Dephospho-CoA kinase is the enzyme that completes coenzyme A synthesis, and the target here was a bacterial form.

Target sequence: MAQQRILLTGMSGTGKSSVIDALRQRGVAAVDMDEPGWSTCNELGHQLWHEERLQRWLDAHAGQALVVSGCAENQRQFYAQFDHIVLLSAPAAVIRRRLAERSNNPYGKRPDELAEVMANRKEIEPLLRRRATHEIVTTKPLADVVAEVLALLVGDSTGGE

Starting minibinder, 88 residues: QELDDDFDETFEHLFKALMKINDDDKKSEDKVRRLLSFLFDVDELDKNWPRIKKLARLIKKSPGGRGYSFYKRRLRRLLKRILRRRRR

Modelled complex:
């Protein structure tokens, strides 16, 4: 049985945290690198994944299906440890609406913050897409997005082969 | 993976970012280097960063001149080589 490892990446407002929460509720080993203790800041204020903690977590879950979510400049070095690099994306209008409506994180609501989010999306998302093995557009219901991720976690179907 | 098929579009995206590096503003350089880290292996980026910067600088000093196309082609070739290392 293939135990698949997924890196779930994407820009702000694409649904990474919602997917991780849903996977955890189903008992899937999953970590959101944006949560406290999983990232640090460098001298320039840029968020970096806590590399040693992530490596220890990956080692502790050897042989298990797992999902790691996040988007940080040092994520690329971990790609070789994942079977799938999944990009979550959504149209710009959907991103703007989600940032305006969310109540748990005020970042992106002010015009200058929104402009920064959209500029980062324009610059970074094409590069994420270039390296991704799969892309899921999150305009569909969360349950359908989660179902696609779950299908990848079992790898190629083992039915008949 | 079909890395070669869309490299022209990827290169132009990176090229526009590299042209924004201001030698008098370290933050502009750090922003562009951070952007490239989403695509390139850190070791290859570290190794080649001085040469990438030098080519970008030479291109900016040669607008509309004979050097522009020459250095842009060299930069494109360099970035394509770094991109392909991981996968062949």
């Amino acid at each position: 049985m293939a135990q698949q490892r997924i890196l779930l990446t994407g820009m702000s407002g694409t649904g990474k945290s919602s997917v991780i929460d849903a996977l955890r509720q189903r008992g899937v080993a999953a970590v959101d690198m944006d949560e406290p203790g999983w990232s640090t800041c460098n001298e320039l204020g840029h968020q970096l994944w806590h590399e040693e903690r992530l490596q220890r977590w990956l080692d502790a879950h050897a042989g298990q299906a797992l999902v790691v979510s996040g988007c940080a400049e040092n994520q690329r070095q971990f790609y070789a440890q994942f079977d799938h690099i999944v990009l979550l994306s959504a149209p710009a209008a959907v991103i703007r609406r989600r940032l305006a409506e969310r109540s748990n994180n005020p970042y992106g609501k002010r015009p200058d913050e929104l402009a920064e989010v959209m500029a980062n999306r324009k610059e970074i998302e094409p590069l994420l897409r270039r390296r991704a093995t799969h892309e899921i557009v999150t305009t569909k219901p969360l349950a359908d997005v989660v179902a696609e991720v779950l299908a990848l976690l079992v790898g190629d179907s083992t039915g008949g082969e | 993976q079909e890395l070669d098929d869309d490299f022209d579009e990827t290169f132009e995206h990176l090229f526009k970012a590299l042209m924004k590096i201001n030698d008098d503003d370290k933050k502009s350089e750090d922003k562009v280097r951070r952007l490239l880290s989403f695509l390139f292996d850190v070791d290859e980026l570290d190794k080649n960063w001085p040469r990438i910067k030098k080519l970008a600088r030479l291109i900016k000093k040669s607008p509309g001149g004979r050097g522009y196309s020459f250095y842009k082609r060299r930069l494109r070739r360099l970035l394509k080589r770094i991109l392909r290392r991981r996968r062949r």

The site combined a helical stretch, where the target's Ile124 and Leu127 lay between Glu123 and Arg130, with a neighbouring patch including Leu44, His46, Glu73 and Arg76. The binder met it mainly through its first two helices. All structures and binding outcomes here were computed, not measured.

## Step 1: Positions 35 and 86

With phenylalanine in place of Leu35 and tyrosine in place of Arg86, the binder came out far behind the start in the prediction. Leu35, on helix 2, had rested against the target's Glu123, Ile124 and Leu127, while Arg86 only grazed the target. The variant could not be placed reliably, leaving the cause uncertain.

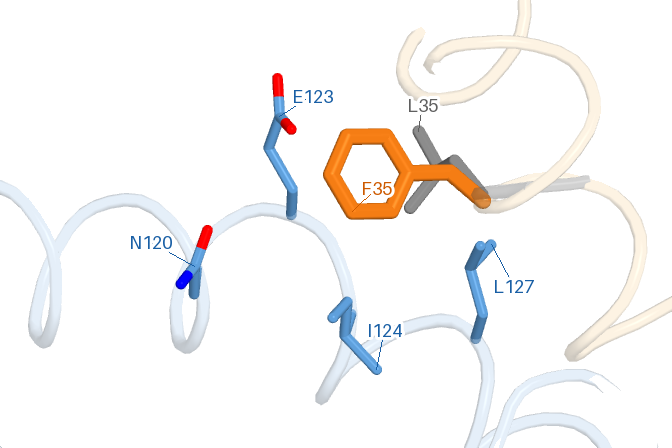
Phenylalanine (orange) in place of Leu35 (gray), with target residues Glu123, Ile124 and Leu127 (blue). In every panel, a dashed line is a polar contact in that particular model; the text follows the consensus of the predictions, so the two can differ.

## Step 2: Positions 2, 7 and 86

Serine in place of Glu2, aspartate in place of Phe7 and serine in place of Arg86 came out ahead in the prediction, making this the incumbent, or best design so far. On helix 1, Asp7 turned a glancing contact with the target's Arg130 into a salt bridge. Ser86 gained a backbone hydrogen bond to target Arg76, and Ser2 made no lasting contact. Better charge matching near these arginines plausibly helped.

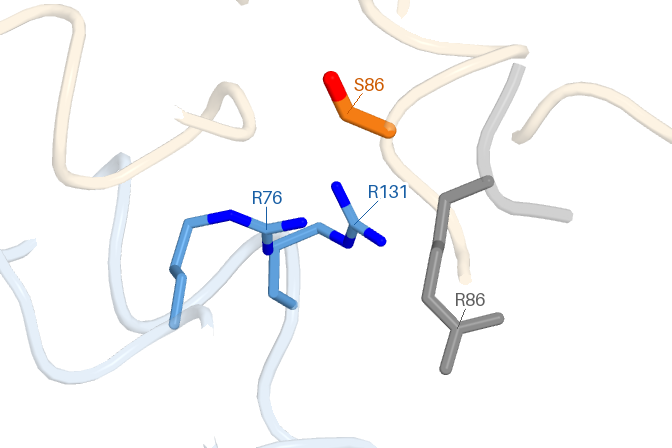
Serine in place of Arg86 near target Arg76 and Arg131, with the old binder laid onto the new pose.

## Step 3: Positions 30 and 35

Valine in place of Asp30 and phenylalanine in place of Leu35 fell behind the incumbent. Val30 still touched the target's Leu44, while Phe35 kept target Glu123 and Ile124 but lost Leu127. The ring may have been too bulky, though it was not tested alone.

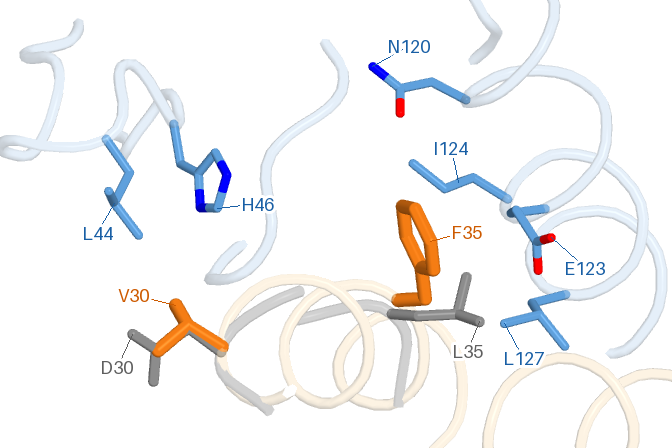
Phenylalanine in place of Leu35 and valine in place of Asp30, with target Leu44, Ile124 and Leu127.

## Step 4: Positions 34, 37 and 75

Tyrosine in place of Arg34, alanine in place of Ser37 and phenylalanine in place of Leu75 came out behind. Tyr34 reached the target's Ile124 but gave up the salt bridge to its Glu73. Binder position 37 remained marginal and 75 stayed off the interface, so blame could not be assigned.

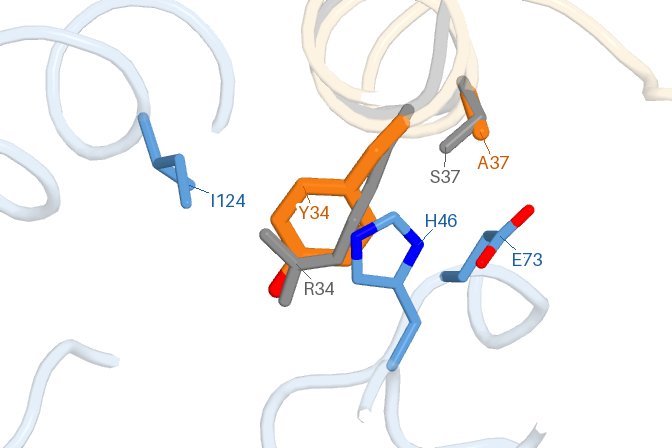
Tyrosine in place of Arg34 and alanine in place of Ser37, with target His46, Glu73 and Ile124.

## Step 5: Positions 34 and 39

Pairing tyrosine in place of Arg34 with phenylalanine in place of Leu39 left the design behind in the prediction. The binder's Arg33 took over the salt bridge to target Glu73. Phe39, on helix 2, added contact with target Leu127 but lost backbone hydrogen bonds to Arg76 and Arg131. The binder's Phe38 also slipped off target Glu73, suggesting crowding.

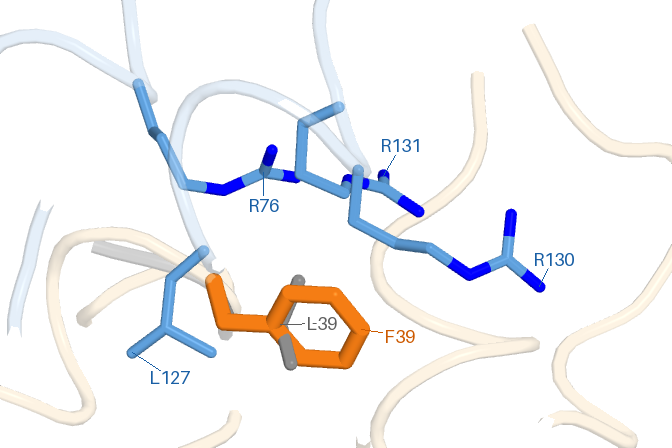
Phenylalanine in place of Leu39, with target Arg76, Leu127 and Arg131.

## Step 6: Positions 39 and 54

Phenylalanine in place of Leu39, with arginine in place of Lys54, also finished behind. Phe39 kept the backbone hydrogen bond to the target's Arg76 but not Arg131, which also lost contact with the binder's Arg87. Since position 54 lay off the interface, the larger ring was the likelier cause.

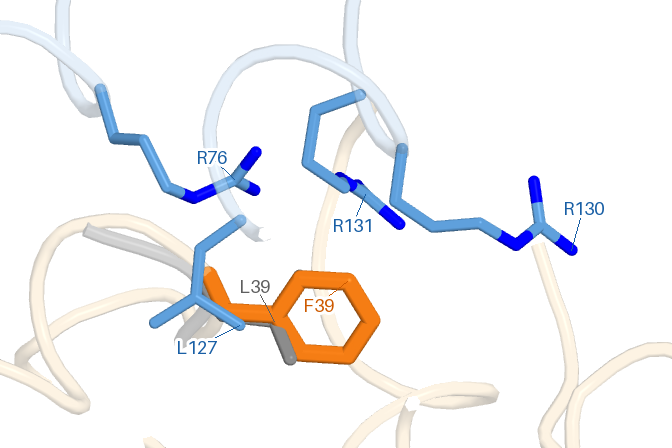
Phenylalanine in place of Leu39, beside target Leu127, Arg130 and Arg131.

## Step 7: Positions 40, 83 and 86

Methionine in place of Phe40, tyrosine in place of Leu83 and lysine in place of Ser86 came out behind. Met40 stayed peripheral, and Tyr83, on helix 4, gained hydrogen bonds to the target's Arg130 and Arg131. However, target Arg76 lost its bonds to binder positions 41 and 86, and target Glu123 its salt bridge to binder Lys20. Those losses may have outweighed the gains.

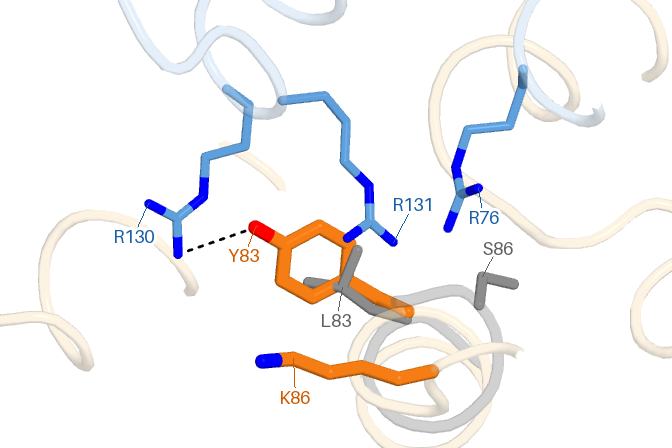
Tyrosine in place of Leu83 and lysine in place of Ser86, with target Arg76, Arg130 and Arg131.

## Step 8: Positions 20, 30 and 35

A variant with isoleucine in place of Lys20, histidine in place of Asp30 and phenylalanine in place of Leu35 ended behind the incumbent. His30 still met the target's Leu44, but uncharged Ile20 forfeited the salt bridge to target Glu123, and Phe35 again missed Leu127. Lost charge and added bulk could both have contributed.

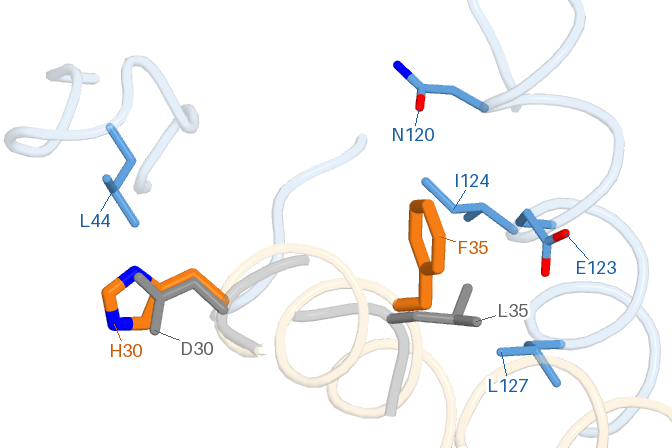
Phenylalanine in place of Leu35 and histidine in place of Asp30, with target Leu44, Glu123 and Leu127.

## Step 9: Positions 31 and 39

Arginine in place of Lys31 and alanine in place of Leu39 came out ahead in the prediction, and both were kept. Arg31 formed a salt bridge with the target's Glu123 as the binder's Lys20 let go. Ala39 shed leucine's contacts with the target's arginines and settled against its Leu127, while binder Thr10 and Ser37 gained packing contacts. The smaller side chain may have let the helices seat better.

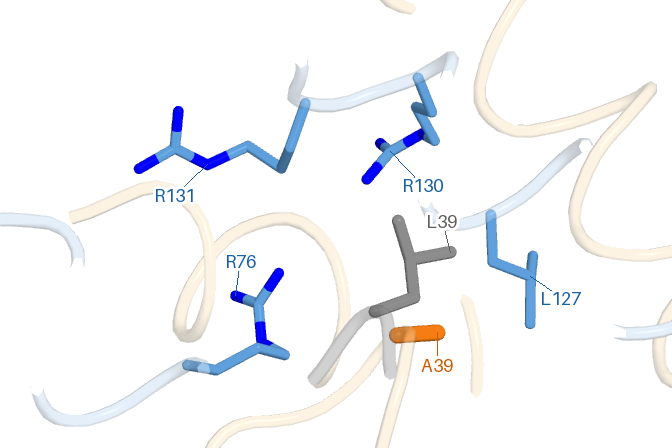
Alanine in place of Leu39, with target Arg76, Leu127 and Arg130.

## Step 10: Positions 10, 35 and 39

Glutamine in place of Thr10, asparagine in place of Leu35 and aspartate in place of Ala39 put the design far behind. No dependable complex emerged. Thr10 had hydrogen-bonded to the target's Arg130, and the other two had covered its Leu127, where burying polar groups would probably be costly.

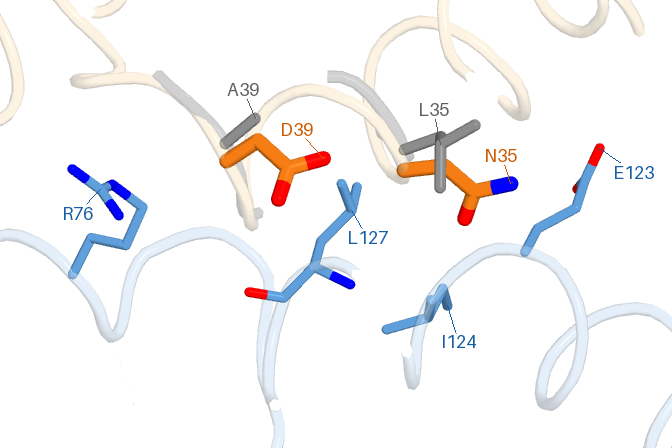
Asparagine in place of Leu35 and aspartate in place of Ala39, laid onto the earlier pose near target Ile124 and Leu127.

## Step 11: Positions 34, 40 and 41

With lysine in place of Arg34, lysine in place of Phe40 and histidine in place of Asp41, the design dropped far behind. Its position on the target was unresolved. Arg34 had lain against target His46 and Glu73, and Asp41 had paired with target Arg76. A more positive binder loop might have repelled that arginine.

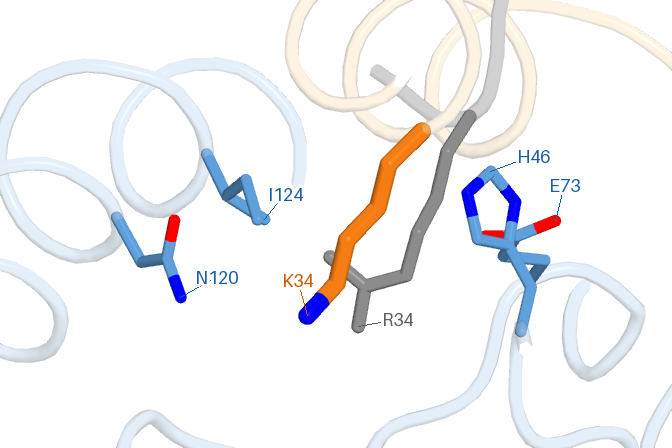
Lysine in place of Arg34, with target His46 and Glu73.

## Step 12: Positions 35 and 41

Isoleucine in place of Leu35 and asparagine in place of Asp41 came out about level, so the incumbent stayed. Ile35 packed only against the target's Glu123, and Asn41 held target Arg76 by a hydrogen bond instead of a salt bridge. Binder Lys20 regained its salt bridge, perhaps compensating.

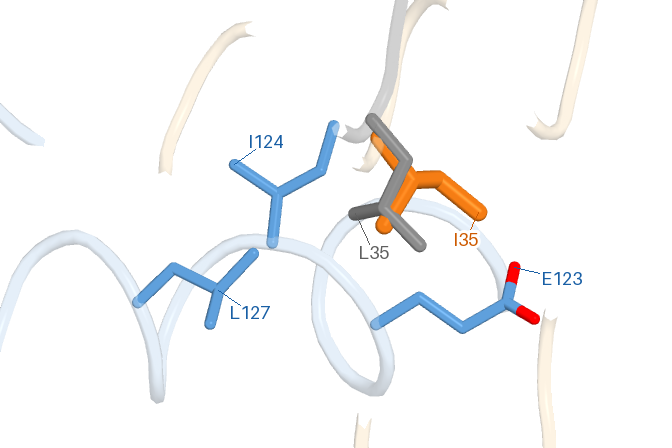
Isoleucine in place of Leu35, with target Glu123, Ile124 and Leu127.

## Step 13: Positions 6, 30 and 35

Lysine in place of Asp6, alanine in place of Asp30 and valine in place of Leu35 moved ahead in the prediction and were carried forward. Lys6 gained a backbone hydrogen bond to the target's Arg130, Ala30 retained target Leu44, and binder Lys20 again paired with target Glu123. Val35 touched only that glutamate, so leucine's wider reach appeared dispensable. No single mutation could be credited.

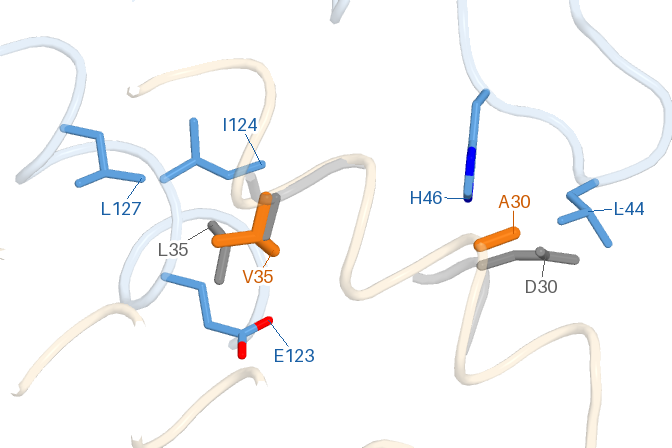
Valine in place of Leu35 and alanine in place of Asp30, with target Leu44, Glu123 and Leu127.

## Step 14: Positions 34 and 72

Tyrosine in place of Arg34 and arginine in place of Lys72 roughly tied with the incumbent and were not kept. Tyr34 again traded the salt bridge to target Glu73 for contact with Ile124, apparently an even exchange here. The binder's Arg72 made no stable contact.

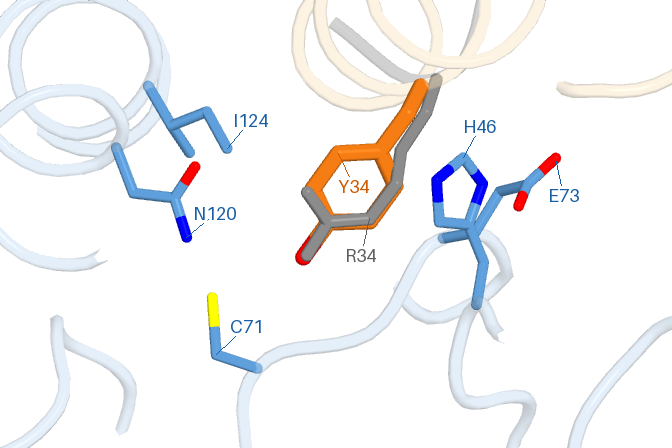
Tyrosine in place of Arg34, with target His46, Glu73 and Ile124.

## Step 15: Positions 10, 41 and 79

Phenylalanine in place of Thr10, glycine in place of Asp41 and phenylalanine in place of Leu79 came out behind. Phe10 reached the target's Leu127 but lost the hydrogen bond to Arg130, Gly41 lost the salt bridge to target Arg76, and Phe79 stayed off the interface. Target Glu73 also lost two polar contacts. The added packing apparently could not compensate.

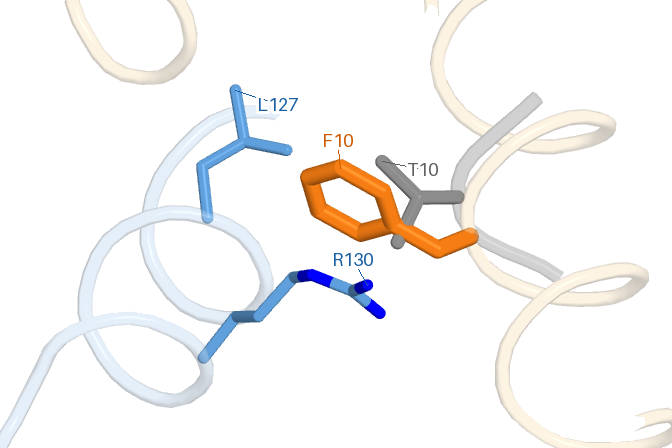
Phenylalanine in place of Thr10, with target Leu127 and Arg130.

## What the target wanted

The design from step 13 was the overall best, far ahead of the start and with a confidently predicted interface.

Final sequence: QSLDDKDDETFEHLFKALMKINDDDKKSEARVRRVLSFAFDVDELDKNWPRIKKLARLIKKSPGGRGYSFYKRRLRRLLKRILRRSRR

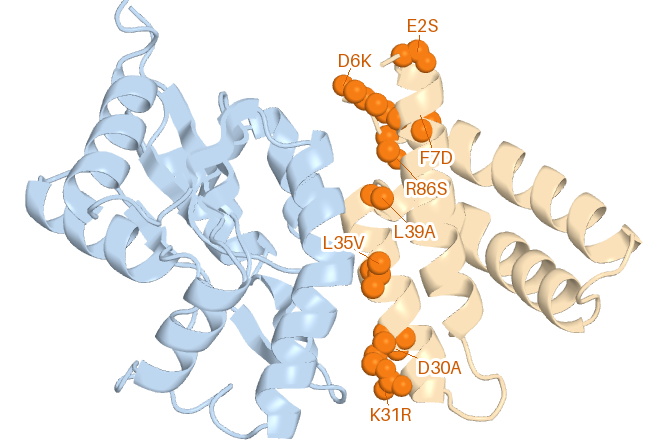
The final complex, with the target pale blue, the binder pale orange and mutated side chains as orange spheres.

The predictions favored a compact hydrophobic centre. The binder's Phe38, never mutated, spanned target Cys71 to Glu73, Ile124, Leu127 and Leu128, while binder His13 and Leu14 also covered Leu127. Beside Phe38, the best design used modest nonpolar side chains, Val35 and Ala39.

Around that centre, they favored complementary polar partners: binder Asp7 and Thr10 for target Arg130, binder Asp41 and Ser86 for target Arg76, and a positive residue at binder position 20 or 31 for target Glu123. Binder Arg34 paired with target Glu73, although tyrosine there, like asparagine at 41, was tolerated in one combination.

Designs with phenylalanine at 35 or 39, polar residues at both, or a more positive loop facing target Arg76 were disfavored, though each of these changes was tested only alongside other mutations.